The target is an FMN-binding protein from Fusobacterium, possibly a single domain of it. Its site combines helical surface with neighboring loops, and the binder is an antibody Fv.

Target sequence: MKKIILIGLMLLWSLLSFAERKEASAMGFKDEIRVILDMQGGKIVSIEVQHRDPERVAGPAIQQLKQEILSKQSVDVDDIAGATATSQGLRQAVQKAMEK

Starting Fv: VH: EVQLVESGGGLVQPGGSLRLSCAASGFTLRGFFMNWVRQAPGKGLEWVGEILSLPLVTTTHYAESVKGRFTISRDDSKNSLYLQMNSLKTEDTAVYYCARLYLNLDPDVPEDARKMPWGQGTTVTVSS VL: DIVMTQTPLSLSVTPGQPASISCKSSQSLDDGYGIILLNWVLQKPGQSPQRLIYEASNRDSGVPDRFSGSGSGTDFTLKISRVEAEDVGVYYCMQSLTGLTFGQGTKLEIK

The site includes a helical stretch from R56 to E68, loop residues around F29 and P54, and a segment from I80 to T86 that passes from loop into helix. Binder residues are marked HC or LC for heavy or light chain, and unmarked residues are the target's. Numbering is sequential along each chain. All structures and binding outcomes here are predicted, and none has been measured.

The first mutant combines HC V to D at position 57, HC D to E at position 106 and LC L to I at position 97, and the calculation disfavors it against the start. HC V57 packs against P60, Q63 and Q64, whereas aspartate finds no lasting contact. HC E106 keeps hydrogen bonds to G82 and T84, and LC position 97 only grazes R56 either way. Lost helix packing is the likeliest cost, though it is not isolated.

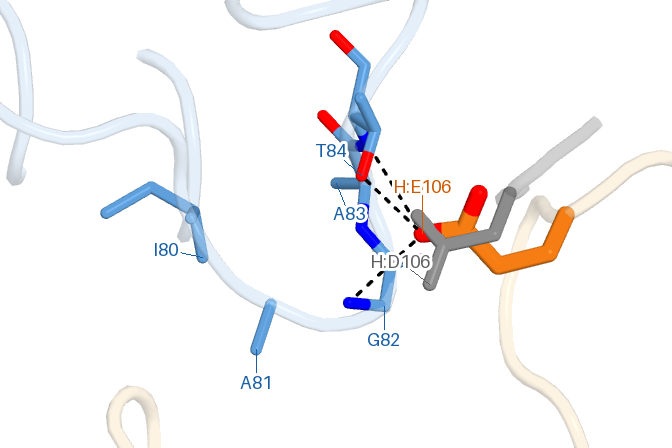
HC D to E at position 106 beside target I80 to T84, with the old side chain gray, the new one orange and target residues blue. Each close-up shows one of several predicted models, with close polar atoms joined by dashes; the discussion ignores those that don't recur across predictions.

Changing HC L to I at position 54, P to E at position 55 and L to Y at position 56 has a negative predicted effect. The original residues gather around Q64, with the leucines also reaching P60, Q67 and I80. The mutant cannot be placed reliably, so the cause is unclear, and the start remains the current lead.

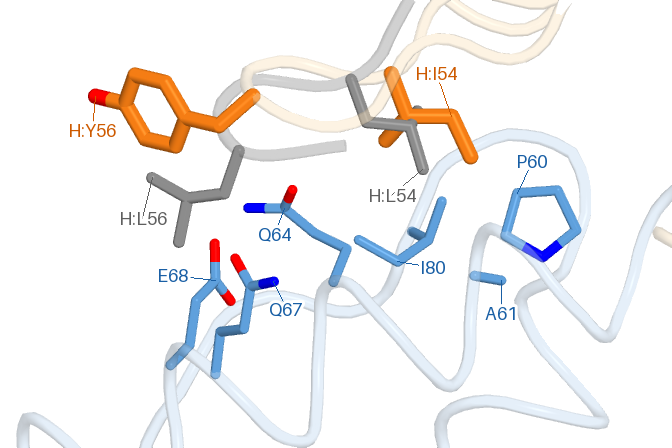
HC L to I at position 54 and L to Y at position 56, near target P60, Q64, Q67 and I80.

LC Y to P at position 33 is favored by the calculation and becomes the current lead. The tyrosine lies against K30 and P54 and hydrogen-bonds to K30 and the R52 backbone. Proline rests on F29 instead, while LC D31 takes up contact with P54 and HC L105 loses A58 and A83. This exchange does not readily explain the gain.

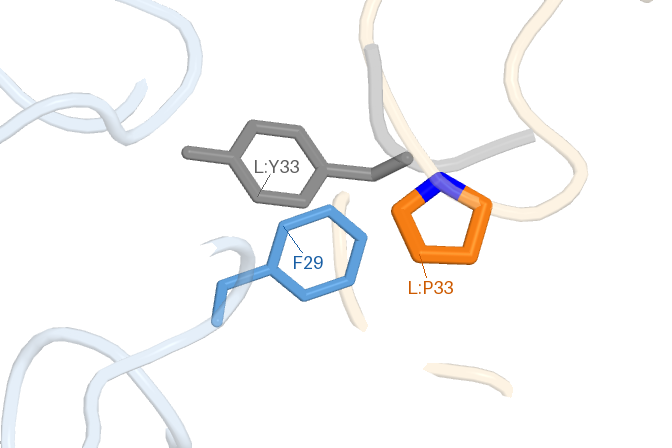
LC Y to P at position 33 beside target F29, with the old binder laid onto the new pose.

Together, HC L to V at position 52, LC D to G at position 31 and LC G to A at position 32 are strongly disfavored. HC position 52 still meets P60 and LC A32 gains packing with F29, but LC position 31 lets go of P54. Moving the glycine may also reshape this LC loop, although no single mutation can be blamed.

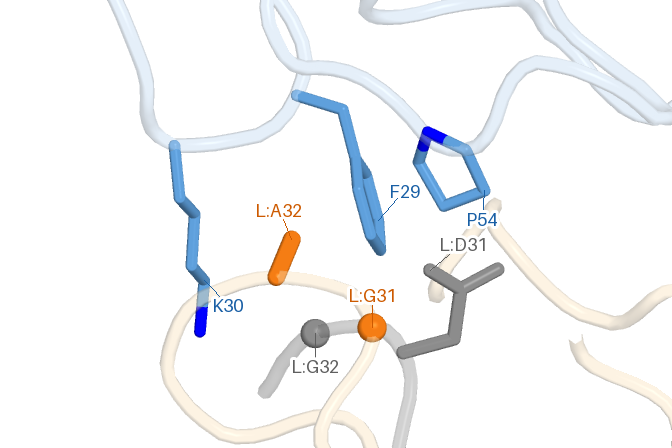
LC D to G at position 31 and G to A at position 32, with target F29, K30 and P54.

With LC S to T at position 96, the prediction is essentially unchanged, and the current lead stays. Both residues hydrogen-bond to R56 through their own backbone, an interaction that need not depend on the added methyl group.

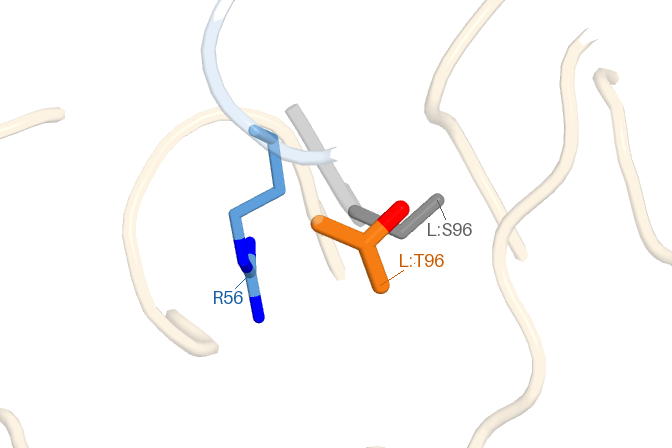
LC S to T at position 96 beside target R56.

For HC L to D at position 103, the predicted effect is negative. Leucine packs against R56 and V57, and aspartate replaces that packing with a salt bridge to R56. Since HC E50 already pairs with this arginine, another carboxylate may not repay the cost of shedding its water.

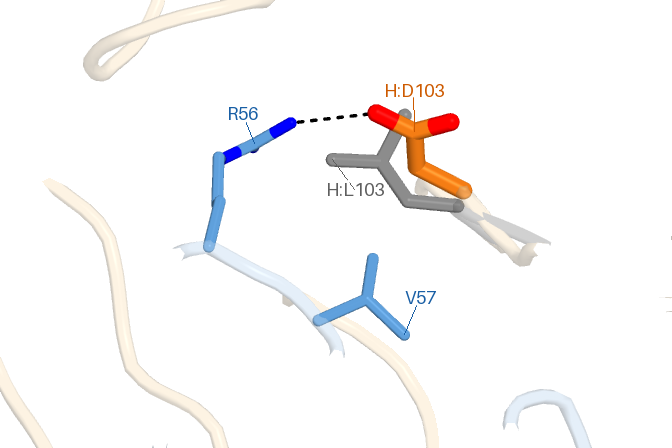
HC L to D at position 103, with target R56 and V57.

LC G to Y at position 32 is disfavored by the calculation. Glycine only brushes F29 and K30, while tyrosine lies against R52 and P54. The added contact does not account for the decline; the loop may need the backbone freedom of glycine.

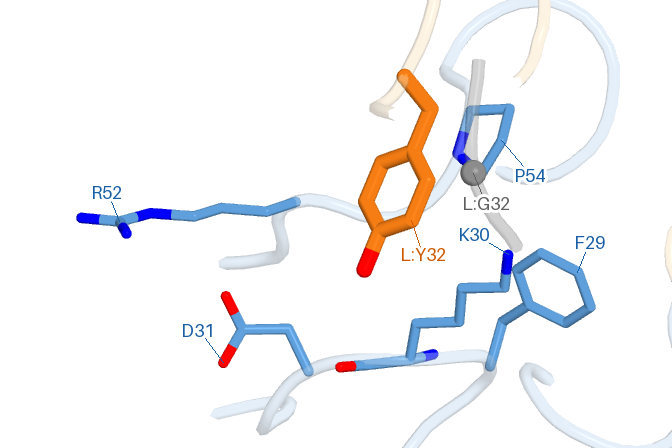
LC G to Y at position 32 among target F29, K30, D31, R52 and P54.

The next mutant carries HC L to Q at position 54, V to T at position 57 and L to E at position 101, with a strongly negative predicted effect. In the current lead, HC L54 and HC V57 cover the helix around Q64, and HC L101 is at the edge of R56. No dependable pose emerges for the mutant. Making these side chains polar plausibly weakens packing at the interface or within the Fv.

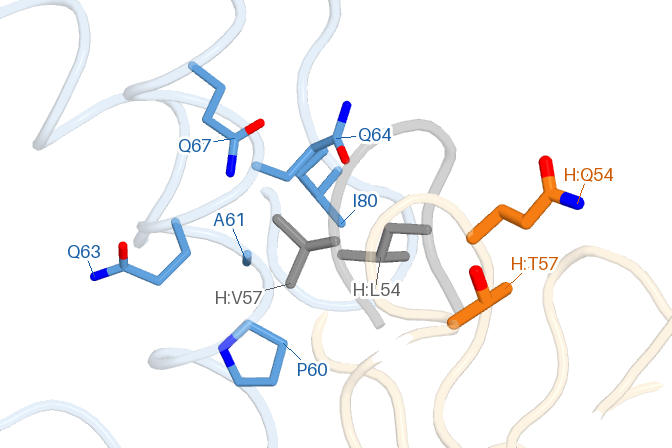
HC L to Q at position 54 and V to T at position 57, laid onto the earlier design's pose near target P60, Q63, Q64 and I80.

Combining HC F to Y at position 33, LC P to Y at position 33 and LC S to T at position 96 has a positive predicted effect, and all three enter the current lead. HC Y33 keeps its packing with R56 and adds a hydrogen bond to that residue's backbone. The restored LC Y33 spans F29, K30, R52 and P54, where proline reaches only F29, and LC T96 retains the backbone bond to R56. Threonine alone is neutral and LC proline is earlier preferred to tyrosine, which suggests a role for the new HC hydroxyl without isolating it.

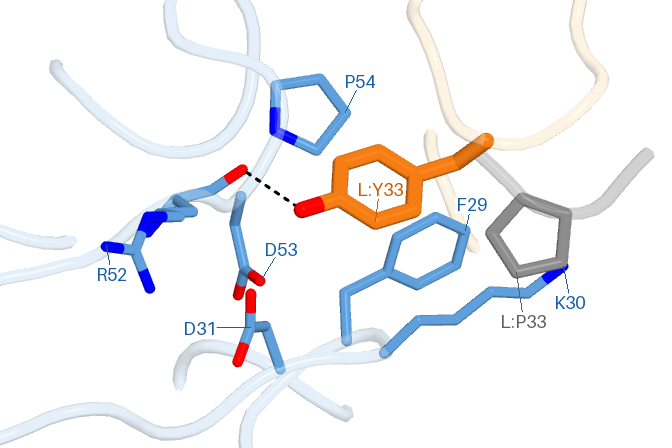
LC P to Y at position 33, with target F29 to D31 and R52 to P54.

Mutating LC I to G at position 35 makes little predicted difference and is not carried forward. The isoleucine has no stable target contact in the current lead, nor does glycine, so there appears to be little to lose.

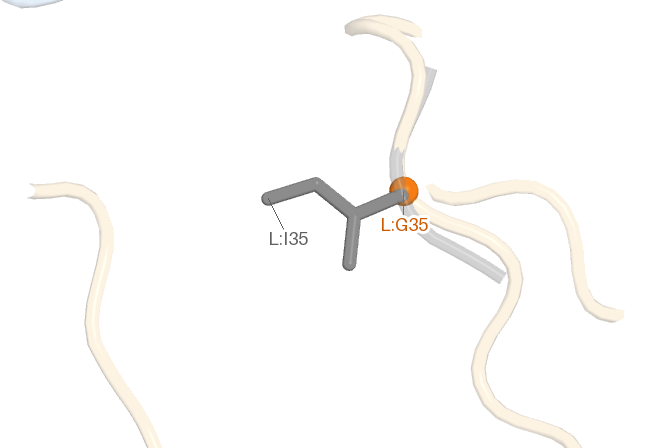
LC I to G at position 35, with no target residue close enough to draw.

HC N to T at position 104 is favored by the calculation and joins the current lead. Asparagine simply rests against G82, whereas threonine hydrogen-bonds to its backbone. Glycine leaves its main chain accessible, which probably suits a short polar partner.

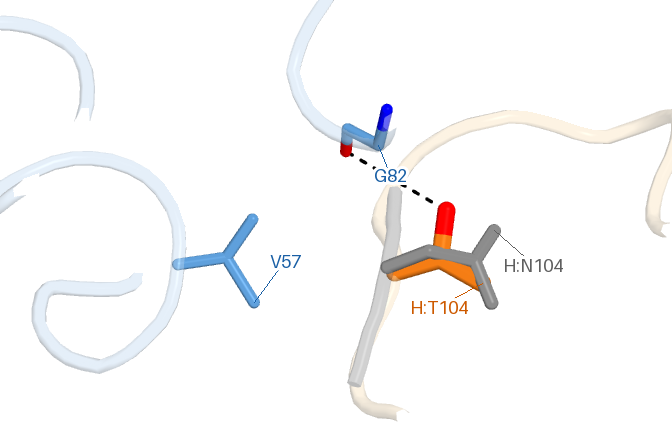
HC N to T at position 104 near target V57 and G82.

When HC D changes to I at position 106, the predicted effect is negative. Aspartate hydrogen-bonds to the backbones of G82 and T84 and to the T84 side chain, while isoleucine keeps only packing with G82. The start of a helix typically exposes backbone NH groups, and a hydrocarbon side chain likely leaves them unsatisfied.

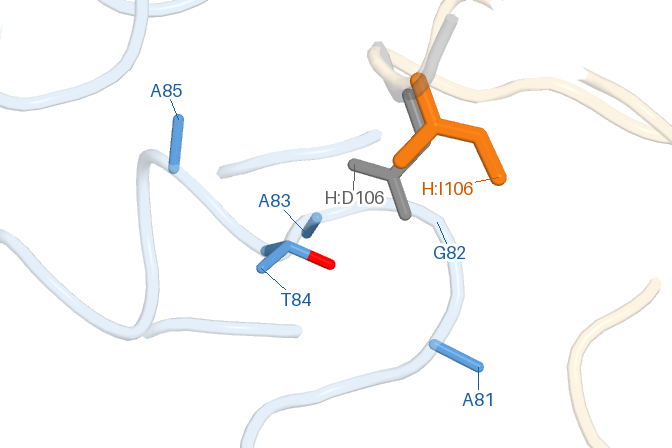
HC D to I at position 106 beside target A81 to A85.

A mutant with HC L to R at position 52, HC D to Q at position 106 and LC G to W at position 99 is heavily disfavored. The original residues respectively pack against P60, hydrogen-bond to G82 and T84, and make a backbone bond to R56. The mutant's placement is too uncertain to read, though crowding by larger side chains and loss of the carboxylate are both plausible costs.

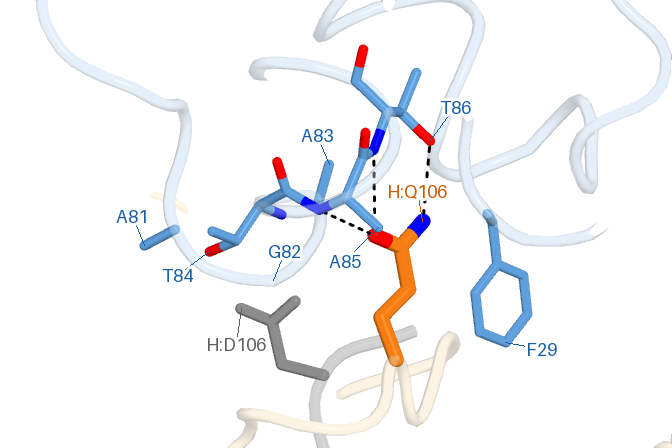
HC D to Q at position 106, with target F29 and A81 to T86.

Taken together, HC Y to W at position 33, V to I at position 57 and L to K at position 103 are about neutral in the calculation, so the current lead is retained. HC I57 extends the helix packing to P60 and Q67, but HC W33 and HC K103 hardly reach R56. That arginine loses its bonds to HC E50, LC T96 and LC G99 and forms a salt bridge with LC D31 instead. The gains and losses may cancel.

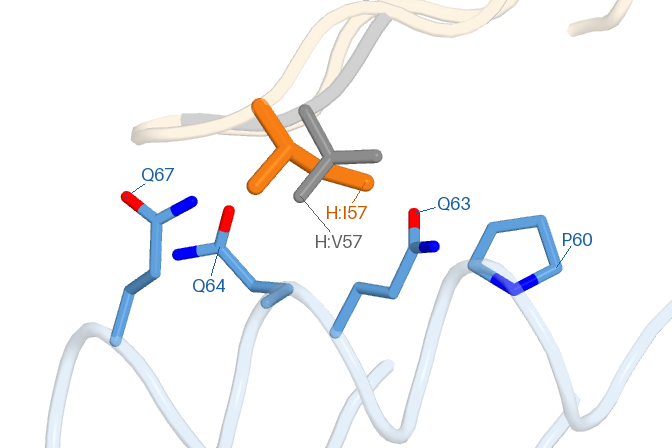
HC V to I at position 57 against target P60, Q63, Q64 and Q67.

HC P to K at position 55 leaves the prediction about level and is not adopted. Proline's packing against Q64 gives way to a hydrogen bond from the lysine backbone to the same residue, and the new charge finds no steady partner.

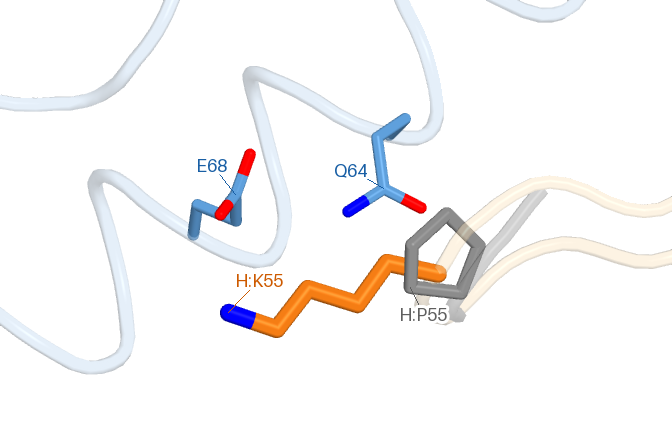
HC P to K at position 55 near target Q64 and E68.

The best design overall is strongly favored over the start by the calculation, and its modelled interface is confident. It differs by HC F to Y at position 33, HC N to T at position 104 and LC S to T at position 96.

Final Fv: VH: EVQLVESGGGLVQPGGSLRLSCAASGFTLRGFYMNWVRQAPGKGLEWVGEILSLPLVTTTHYAESVKGRFTISRDDSKNSLYLQMNSLKTEDTAVYYCARLYLTLDPDVPEDARKMPWGQGTTVTVSS VL: DIVMTQTPLSLSVTPGQPASISCKSSQSLDDGYGIILLNWVLQKPGQSPQRLIYEASNRDSGVPDRFSGSGSGTDFTLKISRVEAEDVGVYYCMQTLTGLTFGQGTKLEIK

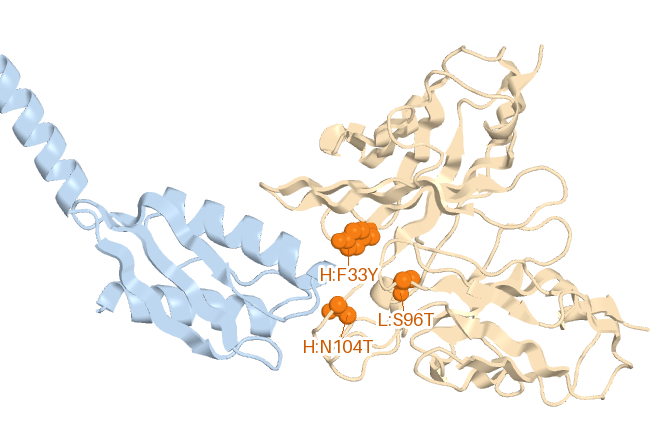
The whole final complex, with the target pale blue, the binder pale orange and side chains that differ from the start as orange spheres.

The predictions favor a binder that surrounds R56, with an acid at HC E50, a hydrogen-bonding aromatic at HC Y33, nonpolar packing from HC L103 and backbone bonds from LC T96 and LC G99. Along the helix from P60 to E68, they favor aliphatic side chains at HC positions 52, 54, 56 and 57, although that evidence comes from combined mutations. Around G82 and T84, the preference is for short hydrogen-bonding residues, HC T104 and HC D106, with HC L105 between them reaching F29, P54 and V57. LC Y33 covers the target loops, where proline is also a viable choice, and LC position 35 and HC position 55 tolerate the substitutions tried.

The clearest things to avoid are aspartate at HC position 103, a hydrophobic replacement for HC D106 and bulk at LC G32. Combinations that put polar or charged residues on the aliphatic helix contacts are also disfavored, and a new salt bridge or extra packing does not by itself improve predicted binding.